Interviewer: The starting design is an 88-residue minibinder against bacterial small ribosomal subunit protein uS5.

The target sequence is: MLTPKNSKERRNTSRPPRGANRQAADSKNTLTDKVVFINRCAKVVKGGRRFSFSALIVSGDRQGRVGVGFGKANEVSEAIRKATVAAHKCLLNVAITANTLPHEVVGEFGGGRVLLRPASPGTGVIAGGGVRAMMEVVGIRDVLAKSLGSSNPTNVVKATLNALTTLRKREQVDQVRGKTTPFQGFLAAG

The binder starts as: SHRYYERLVEAEIARAKAAWKQGKLSNDDVVADVFLIVAKYWDRLSPDKRRELDAIIARFVDIAQEKGGASPEDIEAWIDALLAFLRQ

Here is the predicted structure of the unmutated complex.
């Protein structure tokens, strides 16, 4: 079982700056896991039916990193462990701003389609099931979400991940255009 | 030692149950937390403990799938079965 290294050393004895970068630094090694579903699966073997279990896990550092993992095993806890390890190995960076999204996005995967809209502080996470779990682990506290297609949990979660990975901040637009170029209409380049 | 981790698992599950009874965790959240607690320490538990814990967990999954969800009573009975076994 992979357990994220959790440093207990906190910067409690210093007064770190109150900047957007502070949250990313403070939570880098602490991952939050959420179980999206566990399912019992039958498999046909010589002598009859055997059962296995599958698990879908989402993980993130609540600072803009998120991963999705799937695991299957003959024991529930092993399926969860496998899925958690997979999620931790596939963390992706997501552009979030002020505990919400920088802009509206739609994500698709298979038959799943998910709309995410920025929301003002205090709105909370208005989302169902797997989408809610993704928002919580990535660190989005204010968001309006709609699932627009298939209700299949895997497709919904993967559609959500696809939406999140297309998010762009102003800094990311500047990086694409060049490091020394002054900003020249970030939204117009979009 | 495996007894140390068995006590850790018991304590963390008991804490999750307490938060759930206080209204601080939803039904879905307490179920997810208990699954994650057991999985986190799974490799540190003895094979005999893992076998029995897996049976308790699998029975709950079967009940939840058969019923299309687990009632608060199902969840509490499940958590209490885990705690009772771990406290032996």
């Amino acid at each position: 079982m992979l357990t994220p290294k959790n440093s207990k050393e906190r910067r409690n004895t210093s007064r770190p700056p109150r900047g957007a970068n502070r949250q990313a630094a403070d939570s880098k090694n602490t991952l939050t896991d959420k179980v999206v579903f566990i399912n019992r699966c039958a498999k046909v073997v010589k002598g009859g039916r055997r059962f296995s279990f599958s698990a879908l896990i989402v993980s993130g550092d609540r600072q803009g990193r998120v991963g999705v993992g799937f695991g299957k095993a003959n024991e529930v806890s092993e399926a969860i462990r496998k899925a958690t390890v997979a999620a931790h190995k596939c963390l992706l960076n997501v552009a979030i701003t002020a505990n919400t999204l920088p802009h509206e996005v739609v994500g698709e995967f298979g038959g799943g389609r998910v709309l995410l809209r920025p929301a003002s502080p205090g709105t909370g996470v208005i989302a169902g099931g797997g989408v809610r779990a993704m928002m919580e682990v990535v660190g989005i506290r204010d968001v309006l979400a709609k699932s627009l297609g298939s209700s299949n949990p895997t497709n919904v979660v993967k559609a959500t991940l696809n939406a999140l990975t297309t998010l762009r901040k102003r800094e990311q637009v500047d990086q694409v255009r060049g490091k020394t170029t002054p900003f020249q209409g970030f939204l117009a380049a979009g | 030692s495996h007894r140390y981790y068995e006590r850790l698992v018991e304590a963390e599950i008991a804490r999750a149950k307490a938060a759930w009874k206080q209204g601080k965790l939803s039904n879905d959240d307490v179920v997810a937390d208990v699954f994650l607690i057991v999985a986190k320490y799974w490799d540190r538990l003895s094979p005999d403990k893992r076998r029995e814990l897996d049976a308790i967990i699998a029975r709950f999954v079967d009940i939840a799938q058969e019923k299309g969800g687990a009632s608060p009573e199902d969840i509490e009975a499940w958590i209490d079965a885990l705690l009772a076994f771990l406290r032996q």

How does it sit?

Designer: Binder helices 2 and 3 form the interface. F35 lies against target I38, V76 and I80, L36 against target D33 and V35, and V61 against target I38 and F53. Binder W42, D62 and Q65 add polar links to target E75, R40 and N39, respectively. Every structure and outcome here is a computed prediction, not a measurement.

Interviewer: What happens with the binder edit Y41L?

Designer: Y41, on helix 2, has no consistent contact with the target. With leucine, predicted affinity is much lower, and the binder cannot be placed reliably. The contacts don't explain this, though the tyrosine may support the binder's own fold.

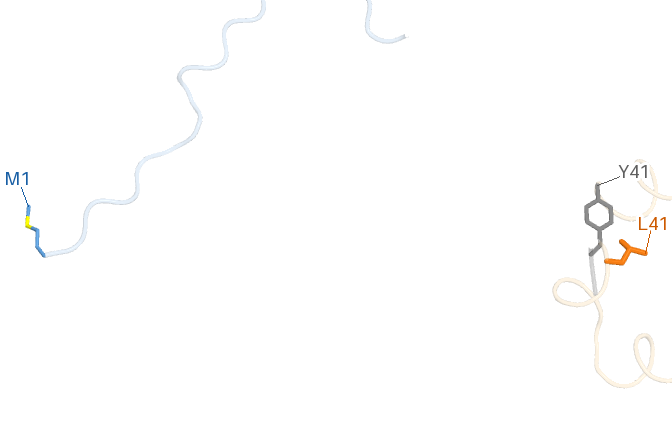
Y41L is shown with target M1, with the old side chain gray, the new one orange and the target blue. Here and below, any dashes link polar atoms that lie close in one sampled model; the text follows the consensus of the predictions, so the two can differ.

Interviewer: What about reversing a charge with D62K?

Designer: D62, on helix 3, forms a salt bridge with target R40. The variant ranks far below the start and has no convincing bound arrangement. Lysine probably turns attraction to the arginine into repulsion.

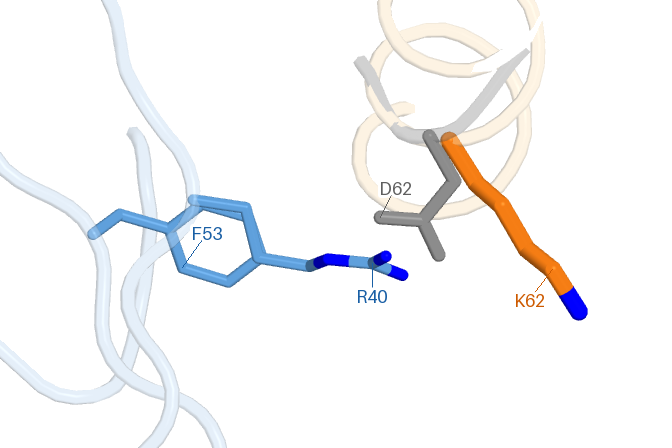
D62K is laid onto the earlier pose, with target R40 and F53.

Interviewer: And D54H?

Designer: D54, on helix 3, hydrogen-bonds to the backbone of target V76 and touches E75, another negative residue. Histidine ranks higher, so D54H is carried forward as the running best. The binder shifts, with H54 resting against target F53 and E75. Relief of charge repulsion and a new ring contact may both contribute.

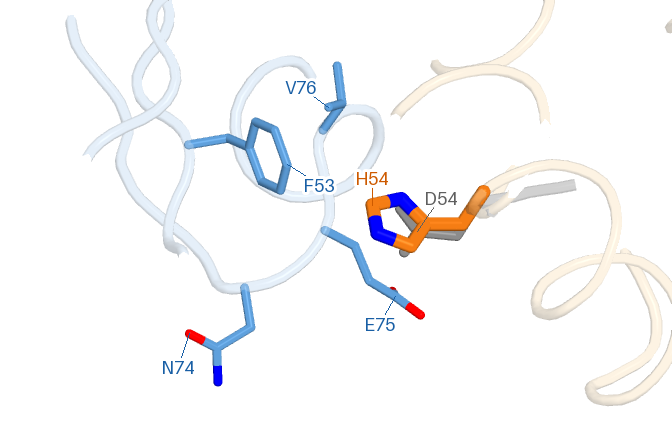
D54H is shown with target F53, N74, E75 and V76.

Interviewer: On that background, what does A39L do?

Designer: A39, on helix 2, sits against target S77 and I80. Leucine is predicted to destabilize the complex severely. No dependable pose emerges, suggesting that a space suited to a methyl group cannot take a bulky side chain.

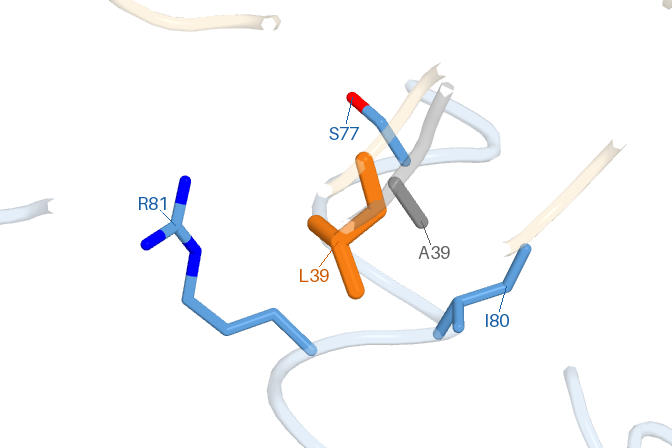
A39L appears with target S77, I80 and R81.

Interviewer: How does A32F fare?

Designer: A32, also on helix 2, touches V35 on a target strand. Phenylalanine ranks far lower than the running best. It still meets V35, but the binder moves, probably to accommodate the large ring.

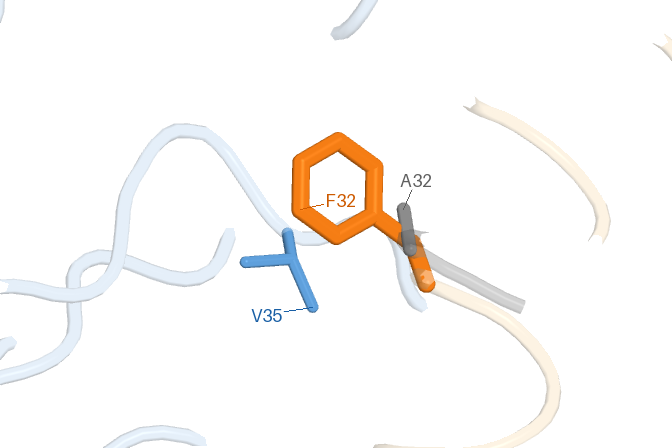
A32F is drawn beside target V35.

Interviewer: What about D43W?

Designer: In the running best, D43 on helix 2 forms a salt bridge with target R81. Predicted affinity is lower with tryptophan. It hydrogen-bonds to target E78 and lies against E78 and R81, while binder Q65 gains contact with target N39. These additions apparently fail to make up for the lost charge pair.

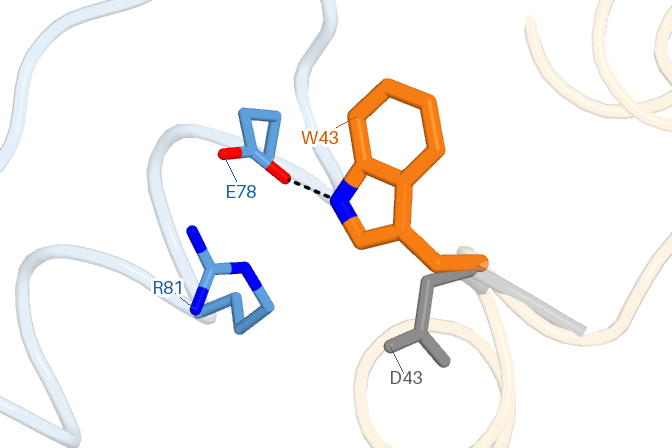
D43W is shown with target E78 and R81, with the old binder laid onto the new pose.

Interviewer: Back at position 39, how does A39H do?

Designer: The alanine still contacts target S77 and I80, and this edit is predicted to be very harmful. Histidine hydrogen-bonds to S77 and touches I80 and R81. The binder shifts, gaining contacts that include a salt bridge from D29 to target R132, while W42 loses its packing against target E75. As with leucine, size is the likely problem, and extra contacts need not mean a better fit.

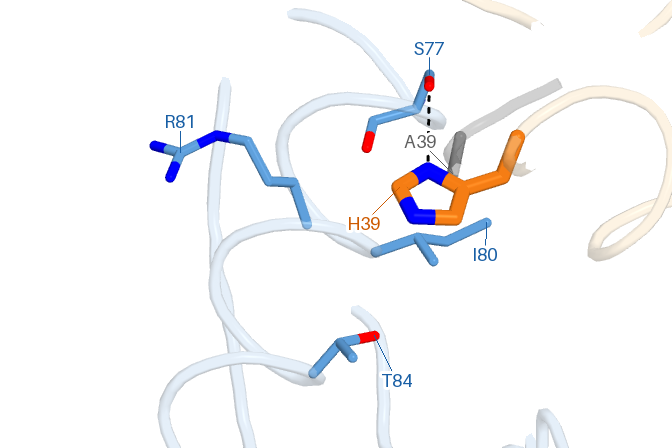
A39H appears with target S77, I80, R81 and T84.

Interviewer: What does W42F do?

Designer: W42, on helix 2, hydrogen-bonds to target E75 and lies across E75, S77 and R81. In this round, phenylalanine ranks much lower. It keeps only the S77 contact, the pose changes, and binder F35 loses target V76. That disturbance of the hydrophobic center may matter more than the missing hydrogen bond.

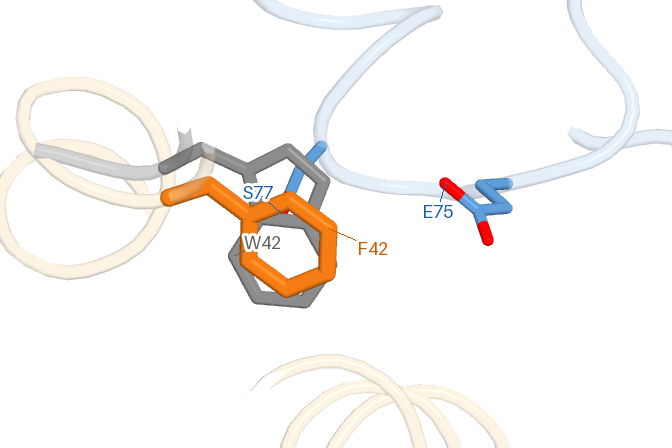
W42F is shown with target E75 and S77, with the old binder laid onto the new pose.

Interviewer: And the isomer swap I57L?

Designer: I57, on helix 3, rests on target V76. Leucine is predicted to be helpful and joins D54H in the running best. L57 itself only grazes target S77, but H54 gains a hydrogen bond to the backbone of target V76. Moving the side chain's branch point may let that neighbor settle better.

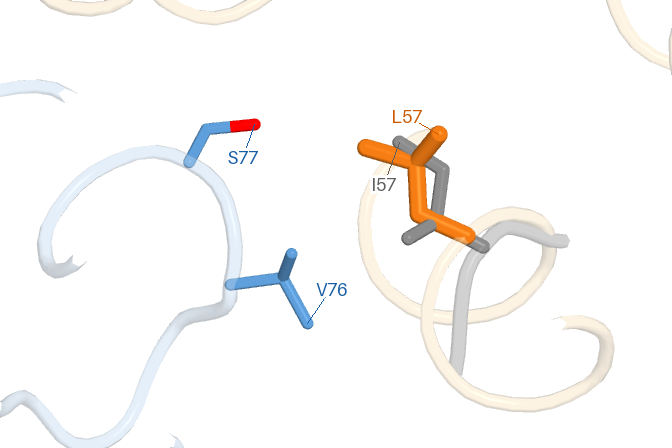
I57L is drawn with target V76 and S77.

Interviewer: What happens with H54K?

Designer: Besides that backbone bond, H54 now contacts target F53, E75 and V76. Predicted affinity is far lower with lysine, and the binder's placement becomes uncertain. A positive charge near E75 looks attractive, but a flexible chain probably cannot reproduce the compact ring's fit.

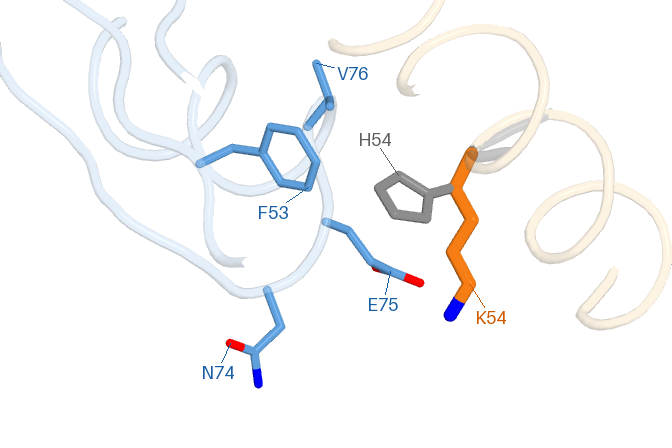
H54K is laid onto the earlier pose, with target F53, N74, E75 and V76.

Interviewer: One helical turn along, what about A58I?

Designer: A58 touches target F53. Isoleucine is predicted to destabilize the complex greatly. It keeps F53, and both it and L57 reach target V76, but the binder shifts and Q65 loses its hydrogen bond to the backbone of target R40. The added bulk may lever helix 3 out of position.

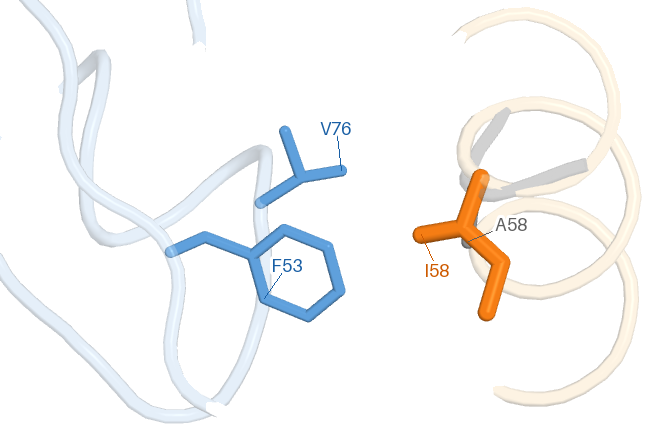
A58I is shown with target F53 and V76, with the old binder laid onto the new pose.

Interviewer: How does D62A compare?

Designer: D62 still pairs with target R40. Alanine is predicted to be harmless, ranking about level, so the running best keeps aspartate. A62 hardly reaches R40. The salt bridge therefore seems dispensable, and lysine's earlier penalty more likely came from its positive charge or length.

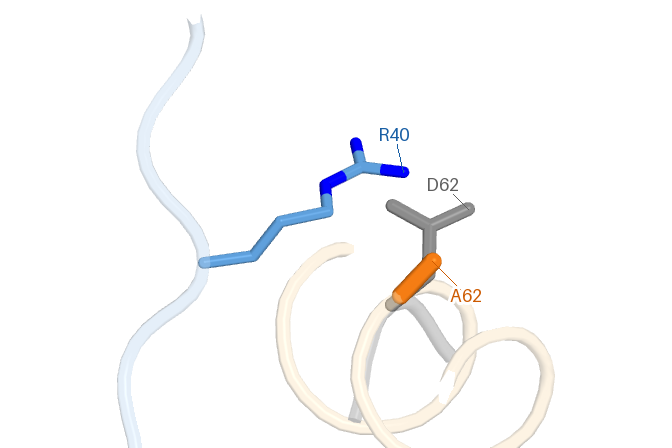
D62A appears beside target R40.

Interviewer: What about A39G?

Designer: This removes the methyl group that meets target S77 and I80. The variant ranks lower. Glycine only brushes S77, I80 and R81, although binder L57 gains contact with target V76. Alanine probably fills a small space that leucine and histidine overfill, and glycine may also loosen the helix.

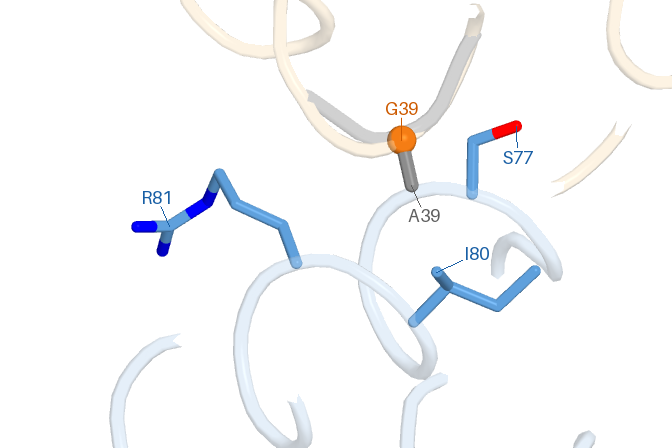
A39G is shown with target S77, I80 and R81, with the old binder laid onto the new pose.

Interviewer: And A32S?

Designer: A32 still sits against target V35. With serine, predicted affinity is higher, making A32S/D54H/I57L the running best. S32 keeps the contact and adds a hydrogen bond to V35's backbone. Elsewhere, D43 gains packing against target R81, and L57 against target V76. Unlike phenylalanine, serine seems small enough to fit while offering a hydroxyl to the strand.

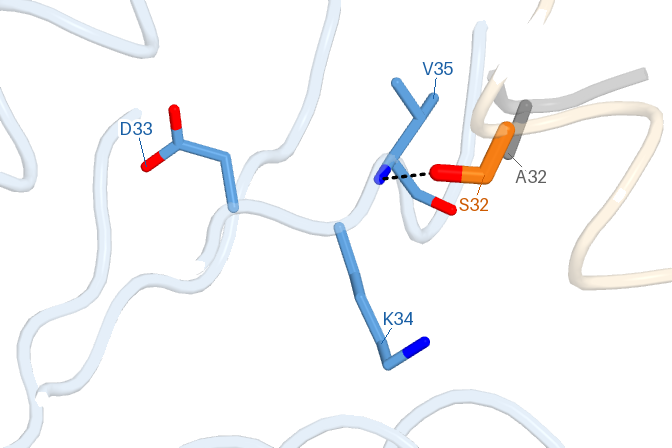
A32S is drawn with target D33, K34 and V35.

Interviewer: What does W42F do on this background?

Designer: Here W42 hydrogen-bonds to target E75 and touches E75, S77 and E78. The variant ranks about the same and is not carried forward. F42 contacts only S77, and D43 loses its packing against target R81, but the backbone of binder A39 gains a hydrogen bond to R81. This time the pose holds, perhaps steadied by I57L and A32S, though their roles aren't separated.

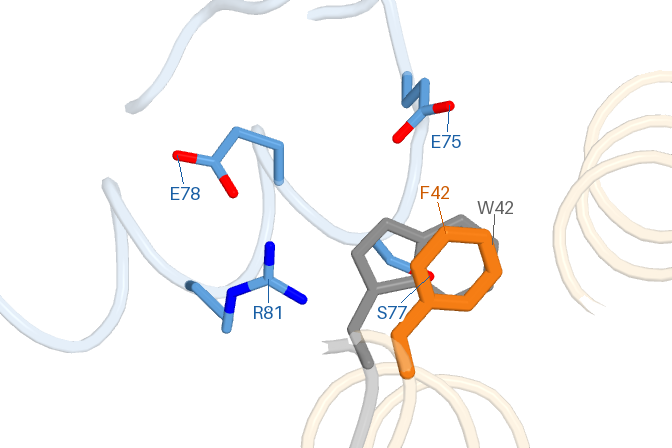
W42F appears with target E75, S77, E78 and R81.

Interviewer: And W42H?

Designer: The tryptophan starts with those same contacts to target E75, S77 and E78. Predicted affinity is essentially unchanged, so W42 stays. Histidine retains the E75 hydrogen bond and the S77 contact, while binder D43 loses its packing against target R81 and sits near the like-charged E78. On this background, a smaller ring appears sufficient.

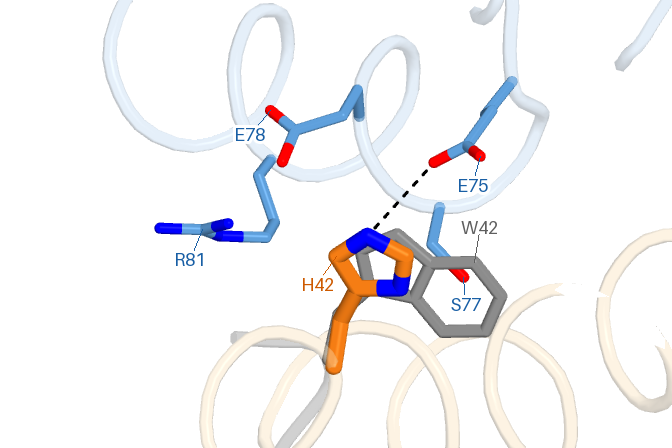
W42H is shown with target E75, S77, E78 and R81.

Interviewer: Which design is best overall?

Designer: A32S/D54H/I57L ranks far higher than the start, and its interface is predicted with confidence.

Its sequence is: SHRYYERLVEAEIARAKAAWKQGKLSNDDVVSDVFLIVAKYWDRLSPDKRRELHAILARFVDIAQEKGGASPEDIEAWIDALLAFLRQ

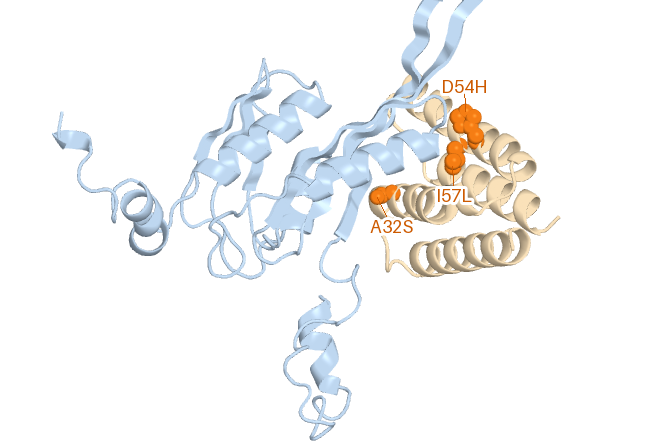
The whole final complex shows the target in pale blue and the binder in pale orange, with the side chains changed by A32S/D54H/I57L as orange spheres.

Interviewer: So what does this target want from a binder?

Designer: The predictions favor a hydrophobic center bordered by hydrogen bonds to the target's backbone. Binder F35, L36, L57 and V61 cover target V35, I38, F53, V76 and I80, although of these only position 57 is varied, with leucine preferred over isoleucine. Around them, a small hydroxyl at 32 bonds to target V35, histidine at 54 bonds to target V76, and the unedited Q65 bonds to target R40.

They also favor alanine at binder positions 39 and 58, aspartate at 43 facing target R81, and keeping Y41. Tryptophan is the safest choice at 42, since tolerance of a smaller ring can depend on the rest of the design, while 62 accepts aspartate or alanine. They argue against bulk at 32, 39 or 58, glycine at 39, and lysine at 54 or 62.